The target was a protein from Cyanobacteriota containing a co-chaperone DjlA N-terminal domain, or possibly one domain of that protein: MPKGRKTANPDEVYGDDTSDANEIVLELEEAFLVILLLANDADGEVAPEERQALAVTLERMNLFKYLSTEEIEEMFDRTSNIFEQYSVDTIFDAAKKALAMELRETAFAAATYLVFADGIVTEEEGNFLGQLWGDLEISDETAQKIIEVMEIMHRA

The starting design was a 90-residue minibinder: MKKKNKRGSRFFIMLLDVLIFREAKEVLQKLGGDIDDEEVEEIIRIIVPKVLKRNGFSDKEIKEDSEEYFEQFVAIFDVSDLRNLFKNRR

Predicted complex (target, then binder):
């Protein structure tokens, strides 16, 4: 039984592949940014190393590095407005729908990189990664590989 | 600091980080050559108020907040790492 969505009228069900996100349609860049911002905000504060890691990530990913300054400003502004208007669960569901499976793996890898940025994974951050991995439907094998690489990287 | 509203401190600081990092990269790439850490810091010190102004800070807020943000930025973004990121552009 498909869930309602999109409109303010719950009787208007199309049977589309929508989540509880009534009318949020995220661009691919916004979907990634949402996940990265949630990762940096997982324990209520953004560590200095996470701030650095986010800036570096956005400058290096093909998806972001060619955006103009104005496009980046607009992307953050739209994303911030969405966070003010909708619940985290609704926003995440929209981000998931915007990401093909291979890109979900990329999003998880980037989020894991940010969480490990200072070499310390808090309980809240670990819970976030576990929930993200399950909610994005990433295989246990792939998610564990990503986490293992980050753990190995931070032994030194 | 009074620009709190919907721009909210939650994500706004990260936007500033991204914008300043990006503009610093562009400036350093154009300068090229061997500039020392102190020169990189001075470039960032010039960039910070420009980015704040573009993002809605008043001249008064910029005067009050630029130095604090600059100090946070250079503490977080190691100046020698920034230089190294851009070395290969020559």
């Amino acid at each position: 039984m498909p869930k309602g969505r999109k409109t303010a009228n719950p009787d208007e069900v199309y049977g589309d592949d929508t989540s509880d996100a009534n009318e949020i349609v995220l661009e691919l860049e916004e979907a990634f940014l949402v996940i990265l911002l949630l990762a940096n905000d997982a324990d209520g504060e953004v560590a200095p190393e996470e701030r650095q890691a986010l800036a570096v990530t956005l400058e290096r990913m093909n998806l972001f590095k060619y955006l103009s300054t104005e496009e980046i400003e607009e992307m953050f502004d739209r994303t911030s407005n969405i966070f003010e208007q909708y619940s985290v669960d609704t926003i995440f569901d929209a981000a998931k729908k915007a990401l093909a499976m291979e890109l979900r793996e990329t999003a998880f890898a980037a989020a894991t990189y940010l969480v490990f940025a200072d070499g310390i994974v808090t309980e809240e951050e670990g819970n976030f990664l576990g929930q993200l991995w399950g909610d994005l439907e990433i295989s246990d094998e792939t998610a564990q590989k990503i986490i293992e690489v980050m753990e190995i990287m931070h032994r030194a | 600091m009074k620009k709190k509203n919907k721009r909210g401190s939650r994500f706004f600081i990260m936007l500033l980080d991204v914008l300043i990092f990006r503009e610093a990269k562009e400036v350093l790439q154009k300068l090229g050559g061997d500039i020392d850490d102190e020169e990189v810091e001075e470039i960032i010190r010039i960039i910070v108020p420009k980015v704040l102004k573009r993002n809605g800070f008043s001249d008064k807020e910029i005067k009050e907040d630029s130095e604090e943000y600059f100090e946070q930025f250079v503490a977080i973004f190691d100046v020698s790492d920034l230089r190294n990121l851009f070395k290969n552009r020559r």

The site was largely helical, with nonpolar target residues such as L37, L54, L58, F76 and F83 accompanied by the charges of D41, R51, E59 and E73. The binder laid its first helix across this surface, with further contacts from its second and third helices. All structures and effects described here came from computational prediction, and none was measured.

## Candidate 1: N55K

Binder N55, in the second helix, only grazed target E73. Its replacement with lysine was predicted to be beneficial and was carried forward. K55 formed salt bridges with target E73 and D77 and lay against F76. Lysine's greater reach and positive charge probably suited this acidic patch, although contacts also shifted along the binder's first helix.

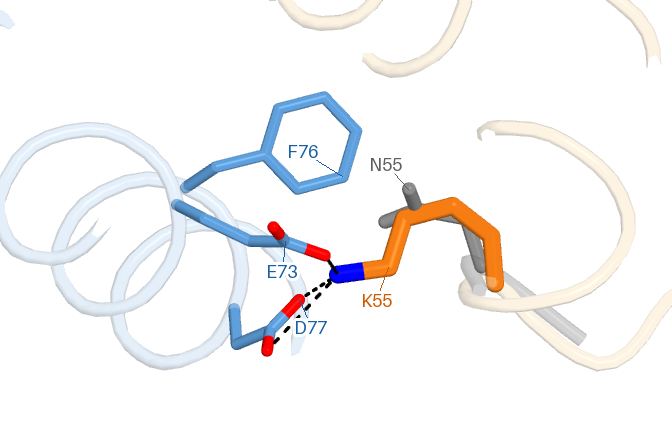
N55K near target E73, F76 and D77, with the old binder laid onto the new pose, the old side chain gray, the new one orange and target residues blue. Only one of the repeated predictions is pictured each time, with dashes for its possible hydrogen bonds; the discussion ignores those that don't recur across predictions.

## Candidate 2: D17L

In the first helix, binder D17 rested against target R51 and formed a salt bridge with it. Leucine here was predicted to be strongly deleterious, and was dropped. The variant could not be placed reliably on the target. Leucine cannot pair with arginine's charge, so the loss of the salt bridge was a likely cause.

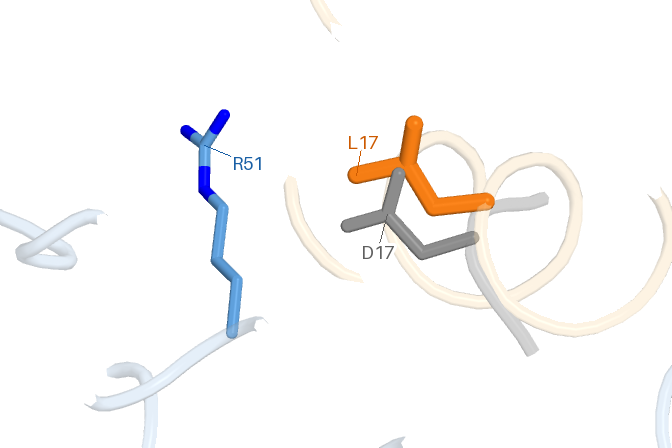
D17L beside target R51.

## Candidate 3: R22T

Binder R22 paired with target E59, touched I72 and hydrogen-bonded to the backbone of L58, F64 and L67. The predicted effect of threonine was neutral, so arginine stayed. T22 touched target T69 and I72, while binder K25 gained a hydrogen bond to the backbone of target K65. Such adjustments may have offset the lost polar network.

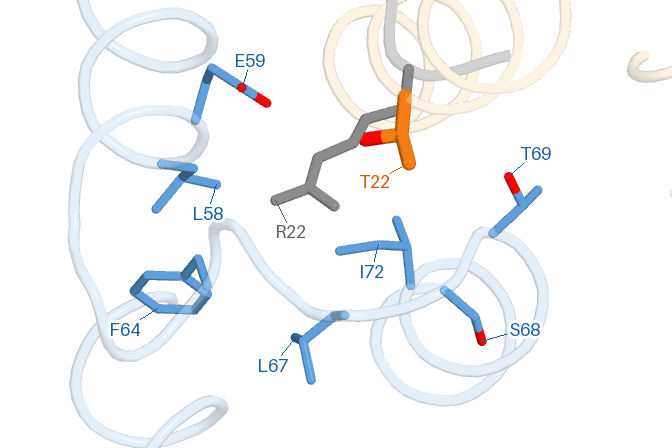
R22T among target L58, E59, F64, L67, S68, T69 and I72.

## Candidate 4: M14Q

Binder M14, in the first helix, nestled among target L37, N40, V46 and L54. Glutamine was predicted to be beneficial and joined the best design so far. Q14 still touched V46 and L54, and now hydrogen-bonded to N40. Similar to methionine in length but tipped with an amide, it apparently suited a pocket that was partly polar.

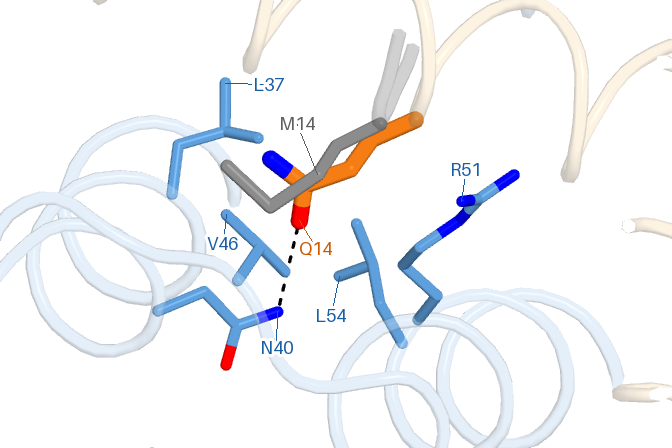
M14Q among target L37, N40, V46, R51 and L54.

## Candidate 5: N84K

Binder N84, in the fourth helix, had no consistent contact with the target. Lysine was predicted to be neutral and was not retained. It too found no lasting partner, which probably left its charge with little to contribute.

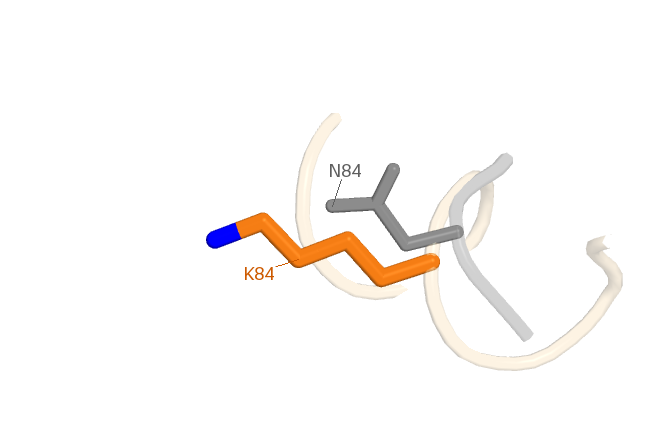
N84K, with no target residue close enough to be drawn.

## Candidate 6: F11Y

Early in the first helix, binder F11 lay against target L37, D41 and F83. The prediction for tyrosine was neutral, and phenylalanine remained. Y11 kept those contacts, reached target L38 and hydrogen-bonded to D41. Binder R7, however, lost its salt bridge to D41, so one polar interaction may simply have been traded for another.

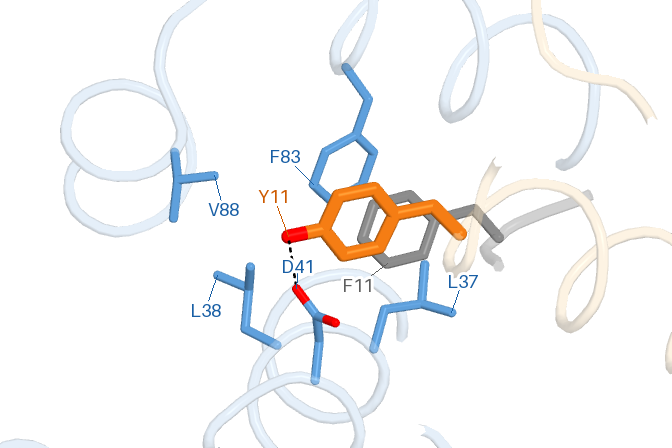
F11Y near target L37, L38, D41, F83 and V88.

## Candidate 7: Q14Y

Binder Q14 hydrogen-bonded to target N40 and touched V46 and L54. Replacing it with tyrosine was predicted to be deleterious, so glutamine was kept. Y14 contacted target L37, N40, V46, R51 and L54 but lacked the hydrogen bond, and binder R10 lost its own to the backbone of target G44. The bulky ring may have disturbed a pocket better matched to a slender amide.

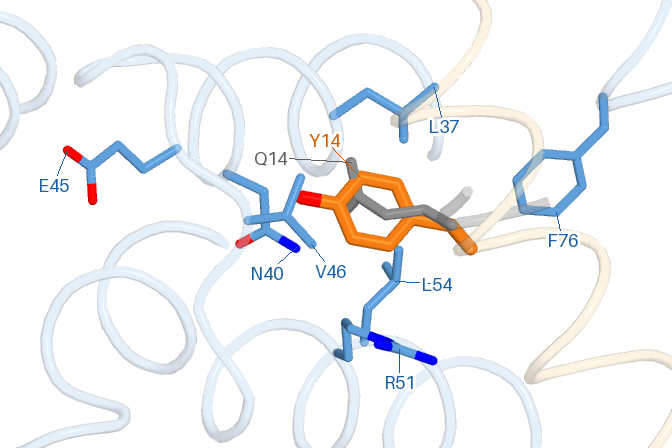
Q14Y among target L37, N40, E45, V46, R51, L54 and F76.

## Candidate 8: L19N

Binder L19, midway along the first helix, leaned on target E73. Asparagine was predicted to be severely deleterious and was discarded. No dependable bound arrangement emerged. The modest contact lost hardly explained so large an effect, but asparagine is more polar and less inclined to form helices, and may have unsettled the binder itself.

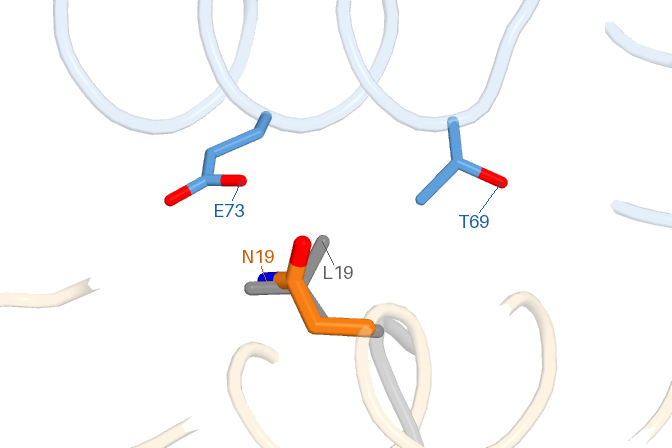
L19N near target T69 and E73, with the variant laid onto the earlier design's pose.

## Candidate 9: E23T

Binder E23, a turn further along, only brushed target T69. With threonine the predicted effect was neutral, and the replacement was left out. T23 was just as loosely engaged, suggesting that neither side chain contributed much.

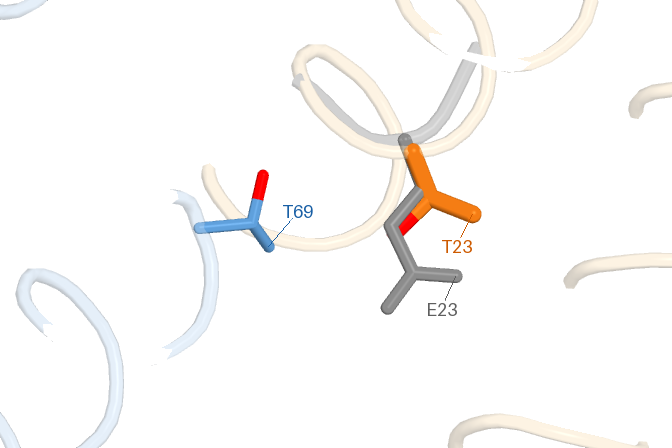
E23T beside target T69.

## Candidate 10: F11I and E23L

This candidate changed both binder F11, which touched target L37, D41 and F83, and binder E23, which skimmed target T69. Together the replacements were predicted to be beneficial, and both were carried forward. I11 kept L37 and F83 but no longer touched D41, against which binder R10 now settled. L23 remained marginal to the interface. A smaller residue at 11 may have improved the fit, or leucine may have steadied the helix, but neither replacement was tried alone, so the credit could not be assigned.

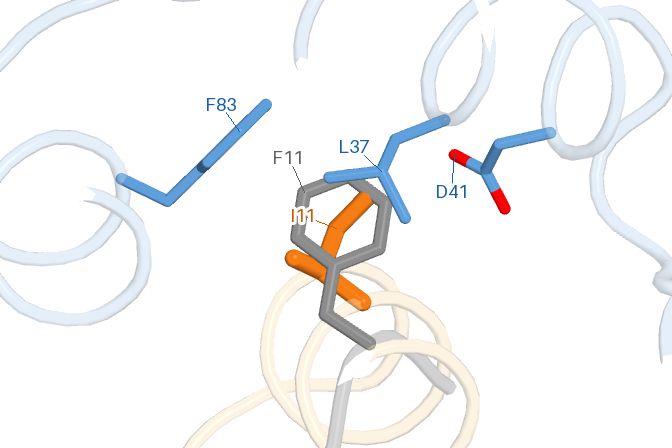
F11I near target L37, D41 and F83.

## Candidate 11: E26D

Binder E26, late in the first helix, touched target T69 and hydrogen-bonded to it. Shortening it to aspartate was predicted to be neutral, and glutamate stayed. D26 preserved the hydrogen bond, so either acid seemed able to serve.

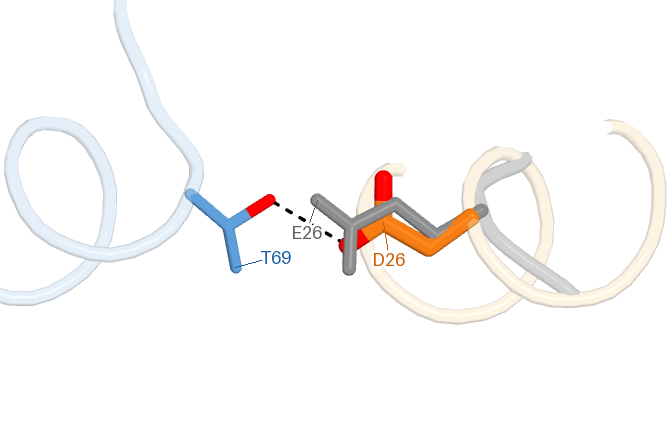
E26D beside target T69.

## Candidate 12: K4F

Binder K4 sat in the N-terminal loop without a regular partner on the target. Phenylalanine, predicted to be neutral, was not adopted. The ring made no persistent contact either, and presumably gained nothing without a surface to rest on.

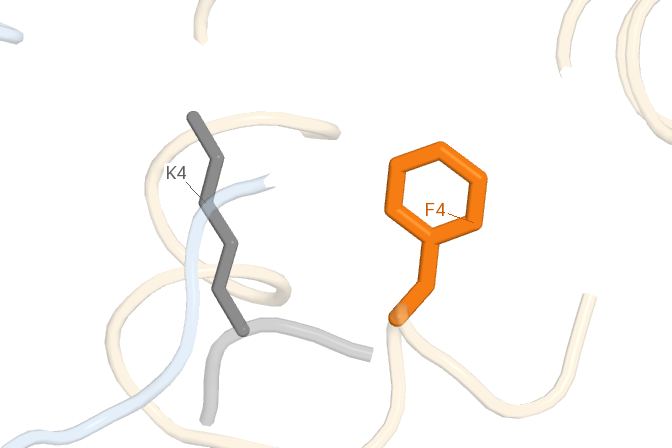
K4F, with the old binder laid onto the new pose and no target residue close enough to be drawn.

## Candidate 13: R7E

Binder R7 formed a salt bridge with target D41 and touched V88. Reversing its charge was predicted to be neutral, and arginine remained. E7 placed a negative charge near D41, so the contacts did not explain the tolerance. Possibly this end of the helix was exposed enough for water to screen the repulsion.

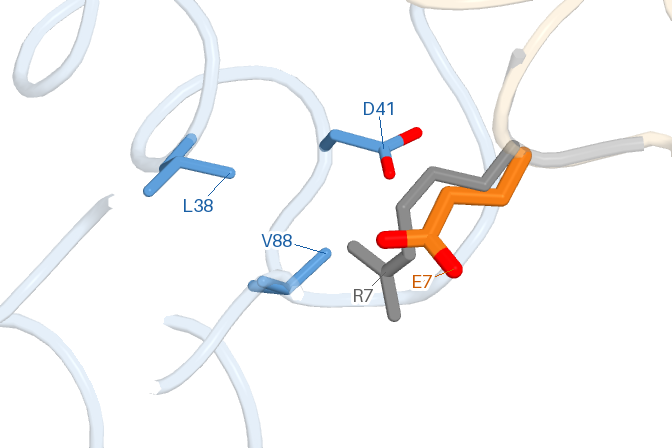
R7E near target L38, D41 and V88.

## Candidate 14: L15K and V18L

Binder L15 sat among target L33, L37, F76, T79 and S80, while binder V18 met target L54 and L58. The paired replacements were predicted to be highly deleterious, and neither was kept. The binding mode became uncertain. Burying lysine's charge among mostly nonpolar residues was a plausible cause, but the larger leucine at 18 could also have crowded the interface, and the effects were not separated.

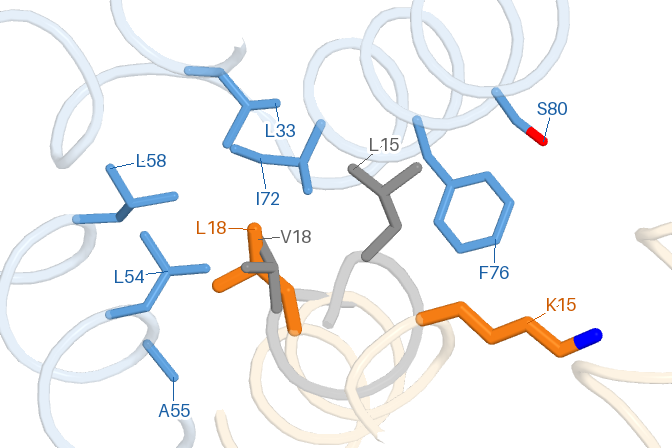
L15K and V18L near target L33, L54, A55, L58, I72, F76 and S80, with the variant laid onto the earlier design's pose.

## Candidate 15: F21Y

The ring of binder F21 covered target A55, V56 and E59. Tyrosine was predicted to be neutral, leaving the best design so far unchanged. Y21 touched the same residues, and its hydroxyl apparently added little.

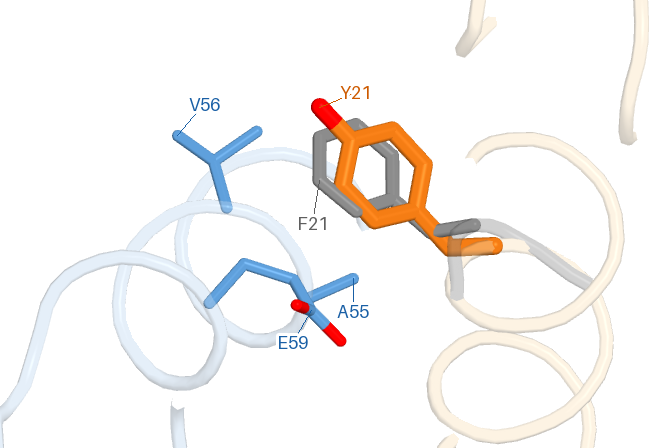
F21Y against target A55, V56 and E59.

## The design and its site

The best design overall was candidate 10, carrying F11I, M14Q, E23L and N55K. It was predicted to be far better than the starting design, with a confidently modelled interface.

Its sequence was: MKKKNKRGSRIFIQLLDVLIFRLAKEVLQKLGGDIDDEEVEEIIRIIVPKVLKRKGFSDKEIKEDSEEYFEQFVAIFDVSDLRNLFKNRR

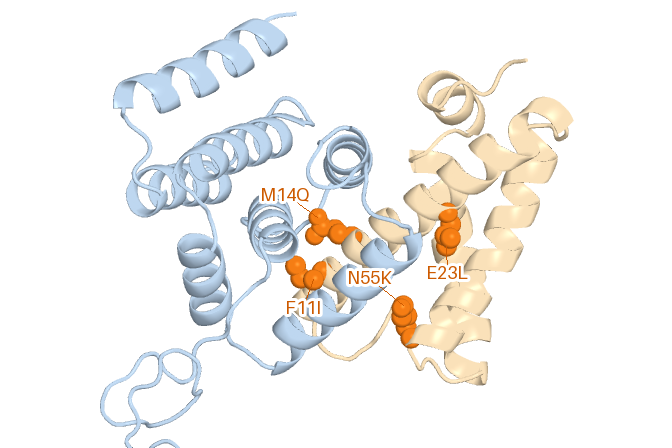
The whole final complex, with the target pale blue, the binder pale orange and side chains that differ from the start as orange spheres.

The predictions favored a first helix that presented nonpolar side chains at binder positions 11, 15, 18 and 19, with an aromatic ring at 21. They also favored specific polar partners: binder Q14 for target N40, binder D17 for target R51, and binder K55 for target E73 and D77. Not every salt bridge appeared essential, since binder R7 and R22 could each be replaced without a predicted penalty, and the changes at peripheral positions 4 and 84 made no evident difference.

The replacements to avoid, according to the predictions, were a bulky ring at binder position 14, leucine in place of the acid at 17, asparagine at 19, and lysine at 15 combined with leucine at 18. Overall, they favored a snug nonpolar core, with hydrogen bonds and complementary charges placed where the target's polar groups met it.